# Reading a Helix Face: What Does This Target Ask of an Antibody?

How does an antibody grip a surface that changes character every few residues? The site here is mostly helical. One stretch sets acidic side chains beside greasy ones and ends in a histidine. Another is more polar and carries a lysine, and strand residues add a histidine and an acid at one edge. A binder must match charge where there is charge, bury grease where there is grease, and keep its loops in shape while doing both.

The target is a stress-response A/B barrel domain-containing protein from bacteria. The binder is an antibody Fv, a heavy-chain and a light-chain variable domain, numbered sequentially along each chain. Structures and rankings alike come from computation; no experiment has checked them.

Target sequence: MIKHLVLFQFKEPKLKALDEAAAQLKALLGVVPSLRSMEVGVDFVKSERSMDLSLIATFDDEAGLEAYIHHPAHQEVATFIKAHALLSKACDYQF

Starting design: VH: QVQLQQSGAELVKPGASVKLSCKASGYISRFYDTNWVRQRPEQGLEWIGWIGSKSGLTQYNEKFKGKATLTTDTSSSTAYMQLSRLTSEDSAVYFCARDDYYDDTTYWGQGTLVTVSA VL: DIVMTQSPATLSVTPGDRVSLSCRASQSVNFALHWYQQKSHESPRLLIKYADQLDSGIPSRFSGSGSGSDFTLSINSVEPEDVGVYYCQNPRPDGITFGAGTKLELK

Modelled complex:
Amino acid sequence: MIKHLVLFQFKEPKLKALDEAAAQLKALLGVVPSLRSMEVGVDFVKSERSMDLSLIATFDDEAGLEAYIHHPAHQEVATFIKAHALLSKACDYQF
Amino acid sequence: QVQLQQSGAELVKPGASVKLSCKASGYISRFYDTNWVRQRPEQGLEWIGWIGSKSGLTQYNEKFKGKATLTTDTSSSTAYMQLSRLTSEDSAVYFCARDDYYDDTTYWGQGTLVTVSA
Amino acid sequence: DIVMTQSPATLSVTPGDRVSLSCRASQSVNFALHWYQQKSHESPRLLIKYADQLDSGIPSRFSGSGSGSDFTLSINSVEPEDVGVYYCQNPRPDGITFGAGTKLELK
């Protein structure tokens, strides 16, 4: 199985955009066939080293992750996030 | 850092087929699409299709279905496009372009000239 | 397919001019709009991604704006090296499309 972890930092003003991004990401579960689980969190510490939003998603294999990346529903969410994000960092691993 | 090297120019007769290649070198992400783009003389850019690096997932421009066939060899970091039943309308430069899923950028090959002449 | 309409078809400029190139999508692409530059006898080069984000190494005189269906590429002070054709792109993997291009040339 594959774990897909992404951390985002958003542009200001960001509170509404973070809530919207979290809702859109959560809504992908059950819509994207290859997506096995999706956990989304908005950071509450807000320190210098904190990111603003995290997702943790699981897939059966790399082909499932590739299908998720190309899925139209995910593409709409990714477009929204990229318009609001300053940066993102990913960690993808087998477990 | 990523460099795409395309195969050399092709001169072929109508009705023939050709197989173009696009080889990547440098640091290579494990997740990318290879896109193919046609540019006929004095014309704009036409997207042909893409192929994903893992499952061989493809998407084609409807105009090129049956004309183009995309394949990939991940062990050599090489993508291929076969063009079949060539006509003079297929004479063009063909580019490959690699969309890296995580770098949010696109790398382009130098283009391959295909000339279809009787 | 989402049709990308660019205007003008050709833009004649003098070095130092501020110019704007227009791109209109036949339906909303939100912020999913890229701009490419193609100089004569070269491969296309990505300039701007997601409407307003400069790609690495692109000069700051280039900027992008817009969302939904109407987008603008601006060159704050044109340089002679900016001559070429500029394409907007709908990059959505379910149907990538390009505009017909705007040719930027010197007077």

In the starting design, the heavy chain covers target residues E62 to H70 and reaches strand residues A90 and D92. The light chain sits over Q75, E76, K82 and A83. Each candidate below edits the current lead, which at first is this starting design.

## 1. Heavy-chain R30K

What happens when R30, in the first heavy-chain CDR, is exchanged for the other long, positively charged side chain?

Predicted affinity increases, and R30K joins the current lead. R30 forms a salt bridge with target E62, whereas K30 makes only marginal contact with it. The positive charge is kept, but the contacts do not explain the gain.

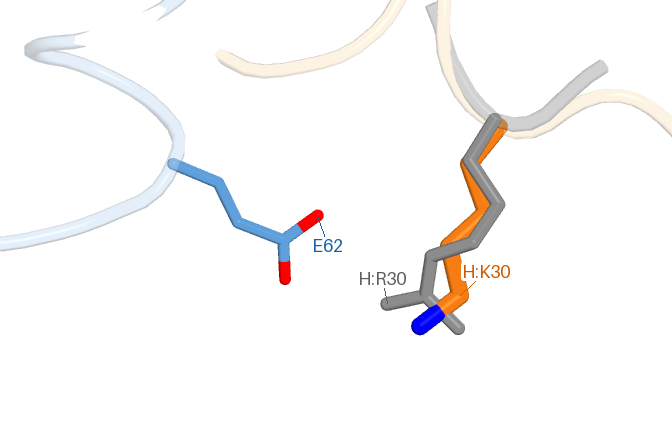
Heavy-chain R30K beside target E62, with the old side chain in gray, the new one in orange and the target residue in blue. Here and below, any dashes link polar atoms that lie close in one sampled model; some don't hold up in repeat predictions, and the text doesn't count them.

## 2. Light-chain A32P/Y50P

Can proline stand in at two light-chain CDR positions, A32 in the first loop and Y50 in the second?

This candidate comes out far behind in the prediction, so the lead is unchanged. Y50 packs against target T79 and K82, but P50 only grazes K82. P32 loses A32's slight contact with T79. Elsewhere, heavy-chain Y102 no longer packs on H4. Proline lacks tyrosine's aromatic ring and hydroxyl, a likely part of the loss, though the two edits cannot be separated.

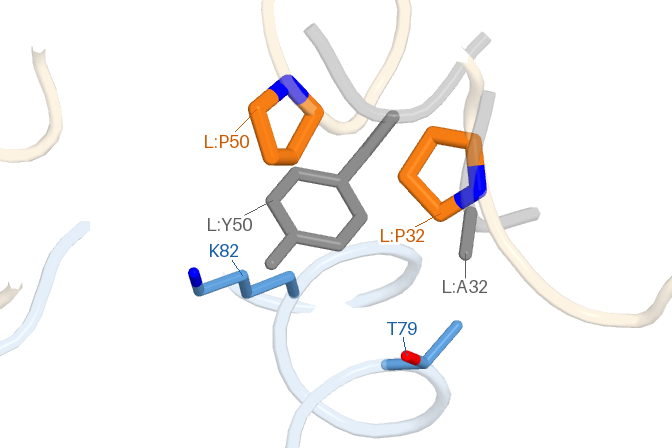
Light-chain A32P and Y50P near target T79 and K82.

## 3. Heavy-chain S53G

S53 lies in the second heavy-chain CDR. What if it gives up its side chain altogether?

The candidate ranks lower in the prediction, and S53 stays. The backbone of S53 hydrogen-bonds to target E66; G53 scarcely touches it. The neighboring K54 loses its own backbone hydrogen bond to E66, and L57 stops packing on H70. Since the lost bonds come from the backbone, glycine's extra flexibility may be loosening the loop.

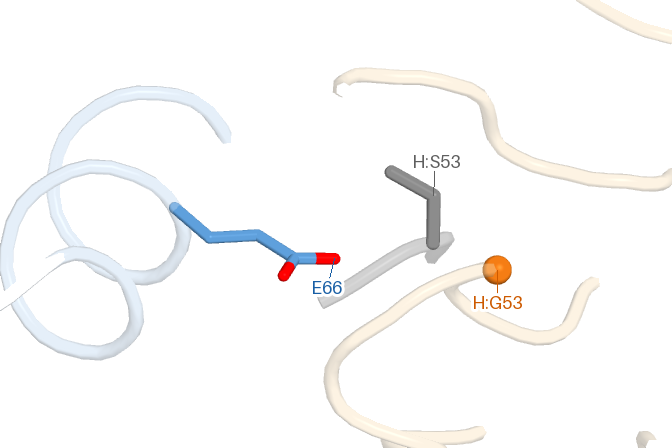
Heavy-chain S53G beside target E66.

## 4. Heavy-chain K54V/D99W

What if K54, in the second heavy-chain CDR, becomes greasy while D99, in the third, becomes a large aromatic?

Ahead in the prediction, this pair enters the current lead. K54 packs on target E62 and E66, with a salt bridge to E62. V54 keeps the packing and the backbone hydrogen bond to E66 but cannot make the salt bridge, which K30 now supplies. That substitution may make a charge at 54 dispensable. Neither D99 nor W99 has a steady target contact, and the two edits share the credit.

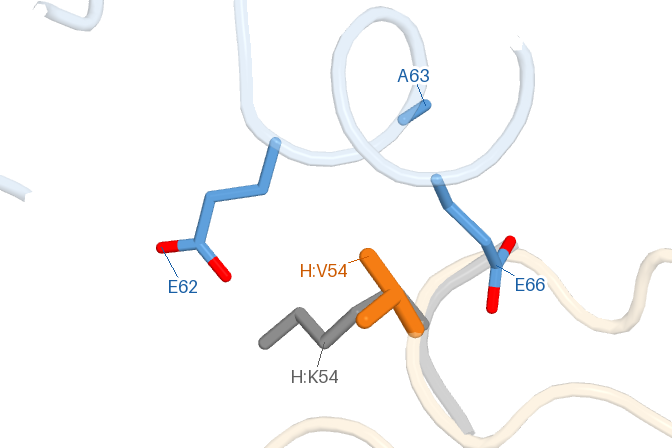
Heavy-chain K54V beside target E62, A63 and E66.

## 5. Heavy-chain Y102P/light-chain V29G

Does the interface tolerate proline at Y102, in the third heavy-chain CDR, together with glycine at V29, in the first light-chain CDR?

Predicted affinity decreases, and both edits are dropped. Y102 packs on target H4 and A90 and hydrogen-bonds to D92; P102 holds none of these. V29 had only a faint contact with T79, which G29 loses. Packing by heavy-chain D104 on K82 and light-chain F31 on A83 also disappears. Losing tyrosine's ring and hydroxyl is the likelier cause, but the pair was tested together.

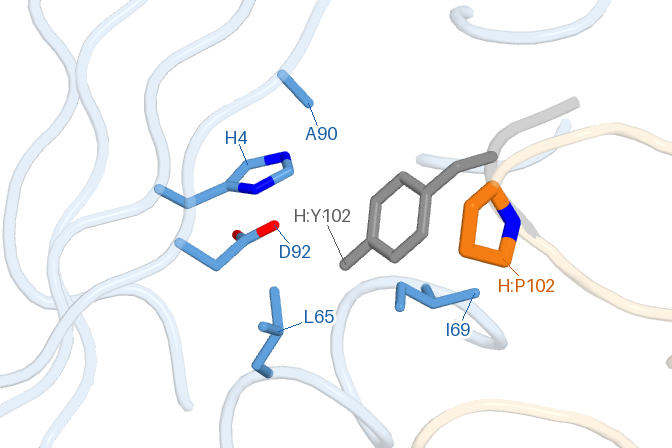
Heavy-chain Y102P near target H4, L65, I69, A90 and D92.

## 6. Heavy-chain S55A/D103E/light-chain F31Y

Three modest changes arrive together: S55 loses a hydroxyl, D103 grows by one carbon, and light-chain F31 gains a hydroxyl. Where does the candidate land?

It ranks higher in the prediction, and all three edits are carried forward. A55 keeps the backbone hydrogen bond to target E66 but gives up S55's side-chain bond to E66 and its packing on A63. Position 103 touches nothing steadily before or after. Y31 still packs on A83 and now reaches H84, while Y102 regains packing on D92. No single edit can claim the gain.

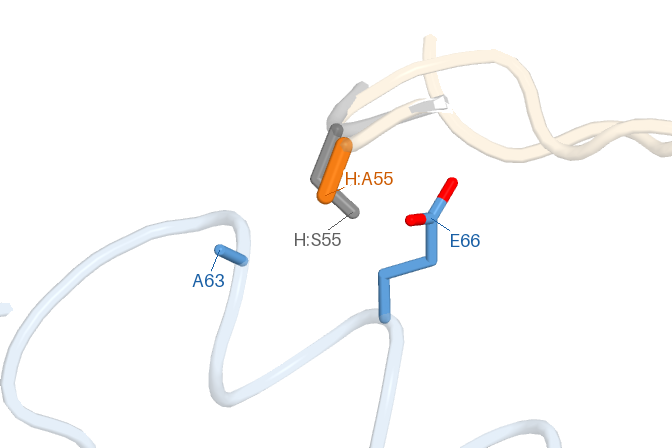
Heavy-chain S55A beside target A63 and E66.

## 7. Heavy-chain G52D/light-chain D52E/R92K

What if G52, in the second heavy-chain CDR, gains an acidic side chain, while light-chain D52 and R92 are swapped for residues of the same charge?

The prediction places this candidate far behind, and the lead stands. Before the edits, light-chain R92 forms a salt bridge with target E76, G52 lightly touches E66, and light-chain D52 lightly touches K11. Afterward the model settles on no reliable binding arrangement, so the new contacts cannot be read. One suspect is the acid at G52, which would sit near acidic E66, but the three edits are not separated.

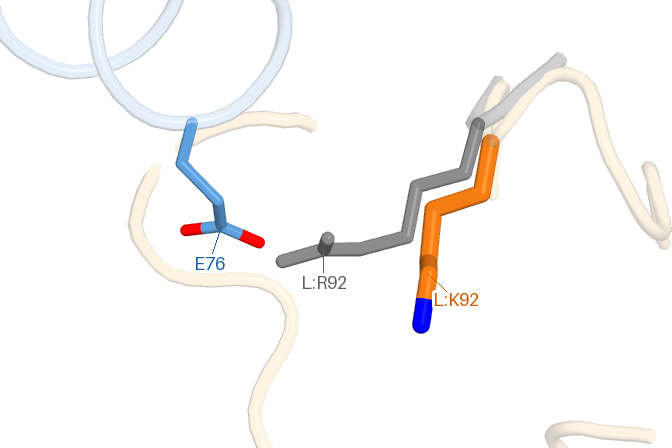
Light-chain R92K near target E76, with the variant laid onto the earlier design's pose.

## 8. Heavy-chain V54I/Y101H/light-chain N30D/P93L

Now four CDR positions change: V54 grows, Y101 becomes histidine, light-chain N30 becomes acidic, and light-chain P93 becomes leucine. Is the sum favorable?

Yes: predicted affinity increases, and the whole set becomes part of the current lead. I54 keeps V54's contacts with target E62 and E66 and adds A63. L93 still packs on H70 and Q75, and its backbone gains a hydrogen bond to Q75. There are costs: H101 keeps I69 but loses H70, D30 loses a hydrogen bond to E76, and R92 loses its salt bridge there. Extra greasy surface at 54 and 93 may outweigh them, though the bundle hides each edit's share.

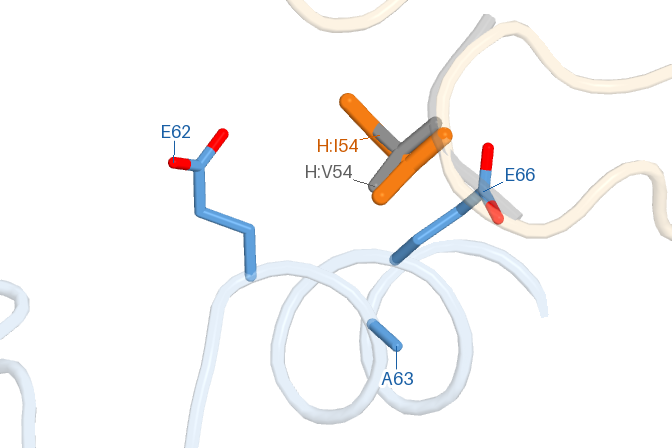
Heavy-chain V54I beside target E62, A63 and E66.

## 9. Heavy-chain G52Y/light-chain Q53H

Could a large aromatic work at heavy-chain G52, alongside histidine at Q53 in the second light-chain CDR?

The candidate ranks far lower in the prediction; neither edit is kept. G52 only brushes target E66, while the side chain of light-chain Q53 hydrogen-bonds to the backbone of K82. With both edits, no dependable bound arrangement emerges. Tyrosine's bulk in place of glycine may be hard to accommodate, but Q53H could also contribute.

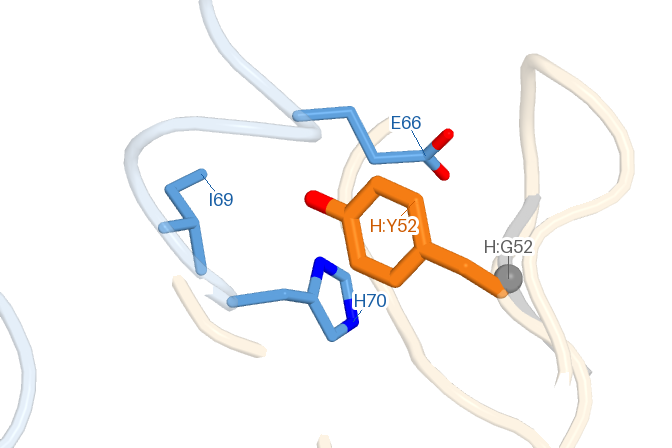
Heavy-chain G52Y near target E66, I69 and H70, with the variant laid onto the earlier design's pose.

## 10. Heavy-chain F31W/D33Q/D104W/light-chain A32H

What becomes of the interface when F31 is enlarged, D33 and D104 lose their charges, and light-chain A32 becomes histidine?

Predicted affinity decreases sharply, and the lead is retained. F31 packs on target E62, L65, E66 and I69; D33 hydrogen-bonds to H70; D104 forms a salt bridge with K82; and A32 packs on T79. The edited model gives no trustworthy pose to compare. Tryptophan at 104 cannot pair its charge with K82, a plausible part of the damage among four edits.

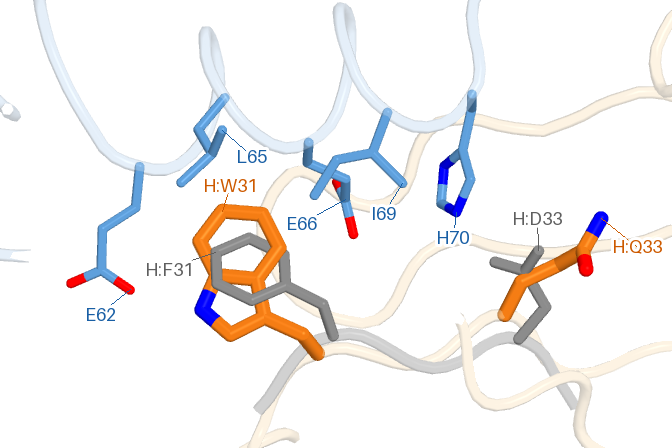
Heavy-chain F31W and D33Q near target E62, L65, E66, I69 and H70.

## 11. Heavy-chain W50Y/H101Y/light-chain Y50I

Suppose W50 becomes a smaller aromatic, H101 returns to tyrosine, and light-chain Y50 becomes isoleucine. Does the lead improve?

It does not: the candidate comes out behind in the prediction. Y50 on the heavy chain still packs on target H70, and Y101 still packs on I69. On the light chain, I50 packs on K82 and adds A83 but loses Y50's hydrogen bond to K82. Isoleucine has no polar group to replace it, one possible reason for the drop.

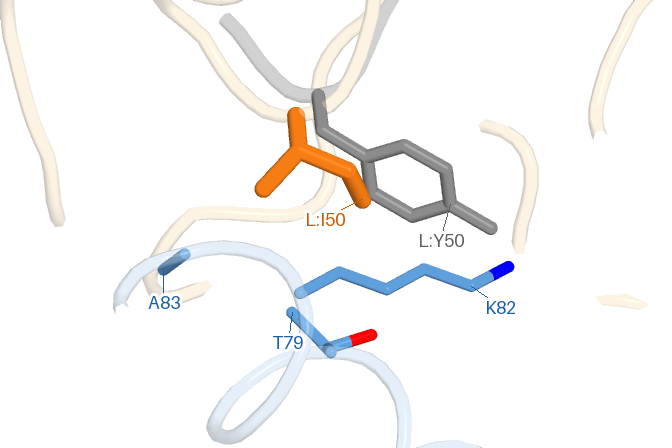
Light-chain Y50I near target T79, K82 and A83.

## 12. Heavy-chain H101F/light-chain L93Q

What if position 101 turns fully greasy while light-chain 93 turns polar?

This candidate falls far behind in the prediction, and the lead holds. Yet the direct contacts look the same: F101 packs on target I69, and Q93 packs on H70 and Q75 with its backbone hydrogen bond to Q75 intact. The recorded loss is light-chain Y50's hydrogen bond to K82. That alone hardly explains so large a drop.

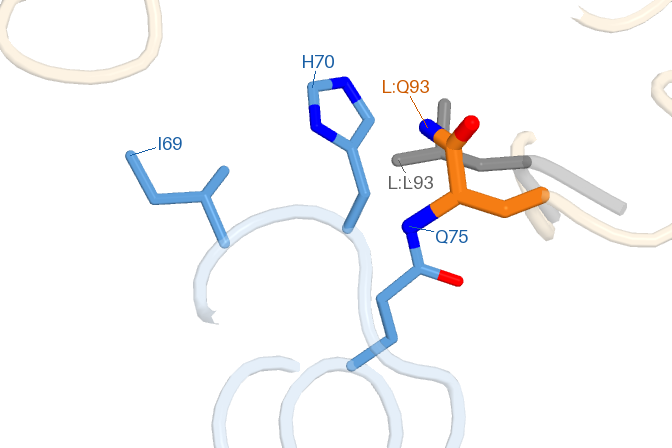
Light-chain L93Q near target I69, H70 and Q75.

## 13. Heavy-chain F31Y/D33K

In the first heavy-chain CDR, F31 can gain a hydroxyl while D33 switches from negative to positive. How does that fare?

It ranks far lower in the prediction, so both original residues remain. Y31 keeps all of F31's packing and adds a hydrogen bond to target E62. K33 still packs on H70 but loses D33's hydrogen bond to it. The charge reversal at 33 may therefore matter more than the extra bond at 31, although the edits were not tried apart.

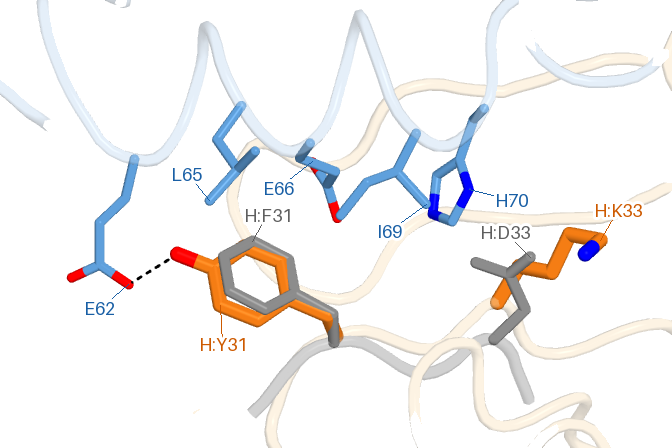
Heavy-chain F31Y and D33K near target E62, L65, E66, I69 and H70.

## 14. Light-chain A32W

A32 is small. Would filling its place with tryptophan, and nothing else, strengthen the grip?

Predicted affinity decreases, and alanine stays. W32 actually gains local contact, packing on target Q75 as well as T79 and hydrogen-bonding to T79. But Y50 loses its hydrogen bond to K82, and L93 loses its backbone bond to Q75. The larger side chain probably disturbs its neighbors more than it helps.

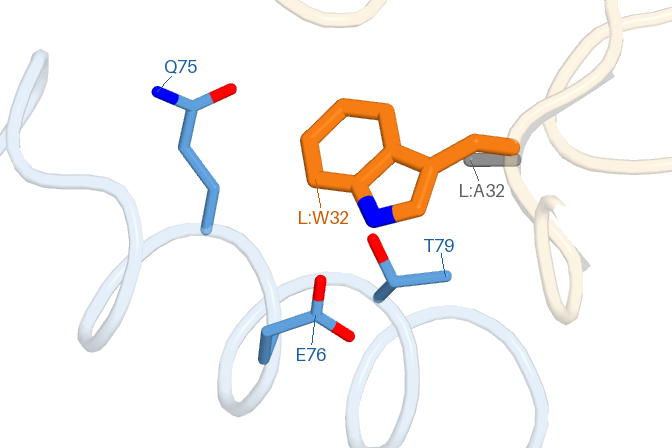
Light-chain A32W near target Q75, E76 and T79.

## 15. Heavy-chain F31W/light-chain D30G/Y50R/L93F

Here F31 and L93 become larger aromatics, D30 loses its side chain, and light-chain Y50 becomes positively charged. What is the result?

The candidate comes out far behind in the prediction, leaving the lead in place. W31 keeps target L65 and I69 but drops E62 and E66. F93 preserves L93's contacts, and G30 loses only a faint touch on T79. R50 packs on T79 and K82 without Y50's hydrogen bond to K82. Placing arginine against a lysine of like charge is one likely fault among four edits.

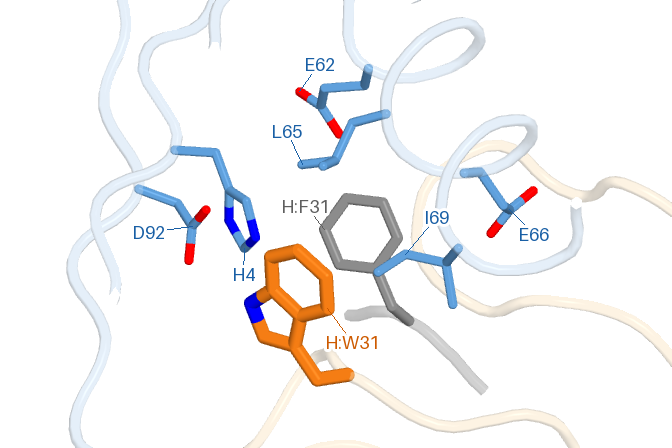
Heavy-chain F31W near target H4, E62, L65, E66, I69 and D92.

## 16. Heavy-chain W50N/light-chain Q53Y

Can a larger light-chain contact at Q53 make up for replacing heavy-chain W50 with small, polar asparagine?

Not in this prediction: the candidate ranks lower and is set aside. Y53 packs on target K82, A83 and A85 and hydrogen-bonds to their backbones, well beyond Q53's single bond to the K82 backbone. N50, however, has no steady contact, where W50 packs on H70. Loss of that aromatic surface may outweigh the new contacts.

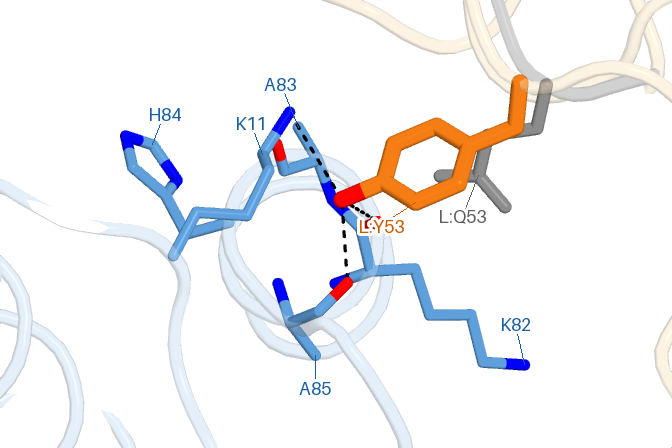
Light-chain Q53Y near target K11, K82, A83, H84 and A85.

## 17. Light-chain R92S

R92, in the third light-chain CDR, now makes little contact. Is it expendable?

Apparently not, since predicted affinity decreases when it alone becomes serine. R92 only grazes target Q75, and S92 has no steady contact. The larger changes are nearby: L93 loses its packing on H70 and its backbone hydrogen bond to Q75, while Y50 loses its bond to K82. A new salt bridge between light-chain D52 and K11 does not compensate. R92 may help to support its loop.

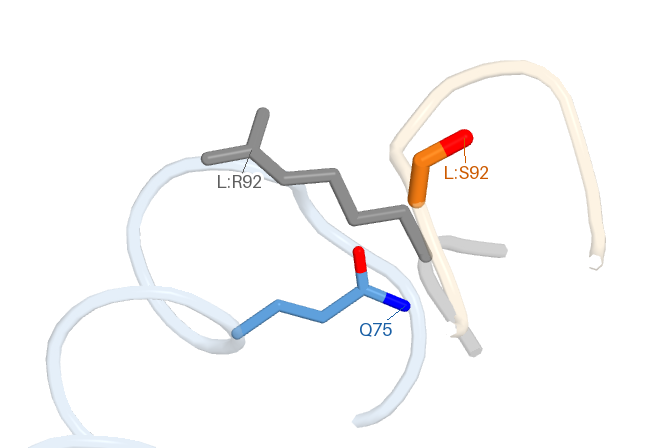
Light-chain R92S beside target Q75.

## Which design leads overall?

The overall best is the design reached with candidate 8, predicted to bind far better than the starting design. Whether it binds in reality is unknown.

Final design: VH: QVQLQQSGAELVKPGASVKLSCKASGYISKFYDTNWVRQRPEQGLEWIGWIGSIAGLTQYNEKFKGKATLTTDTSSSTAYMQLSRLTSEDSAVYFCARWDHYEDTTYWGQGTLVTVSA VL: DIVMTQSPATLSVTPGDRVSLSCRASQSVDYALHWYQQKSHESPRLLIKYADQLDSGIPSRFSGSGSGSDFTLSINSVEPEDVGVYYCQNPRLDGITFGAGTKLELK

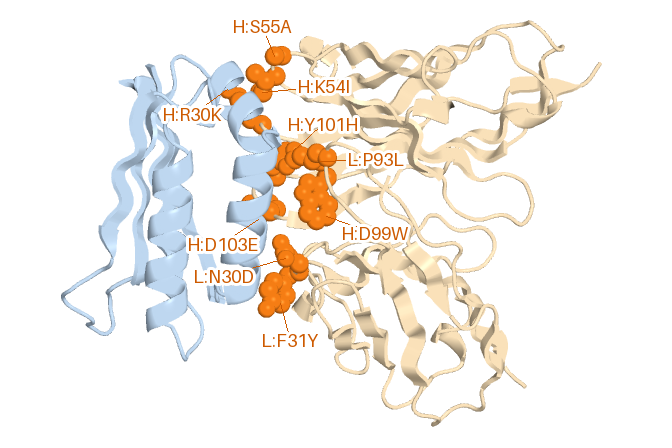
The whole final complex, with the target in pale blue, the binder in pale orange and the side chains that differ from the start as orange spheres.

## What does this target want from a binder?

Along the acidic and greasy helix face, the predictions favor F31 on the heavy chain, packing across E62, L65, E66 and I69. Both tryptophan and tyrosine there appear only in candidates that rank far lower, always with other edits. Position 54 favors a greasy, branched side chain, with K30 nearby to answer E62. S53 is worth keeping, as the single edit to glycine shows, and G52 is best left alone: both replacements come with a collapse of the predicted pose, though never in isolation.

Around H70, the predictions favor D33 and an aromatic W50. At the strand edge, Y102 offers both a ring and a hydroxyl to H4, A90 and D92. Near K82, an acid at heavy-chain 104 and a tyrosine at light-chain 50 suit the lysine. Proline, isoleucine and arginine at that tyrosine all accompany losses, though always with partners.

On the light chain, A32 should stay small and R92 should stay, both supported by single edits. Leucine at 93 sits in the best design, but its own share is unproven.

What should be avoided? Bulk at small positions, lost or reversed charge at D33, and contact for its own sake. Tryptophan at A32 adds contacts and still ranks lower, so a new contact is best judged by what its neighbors lose.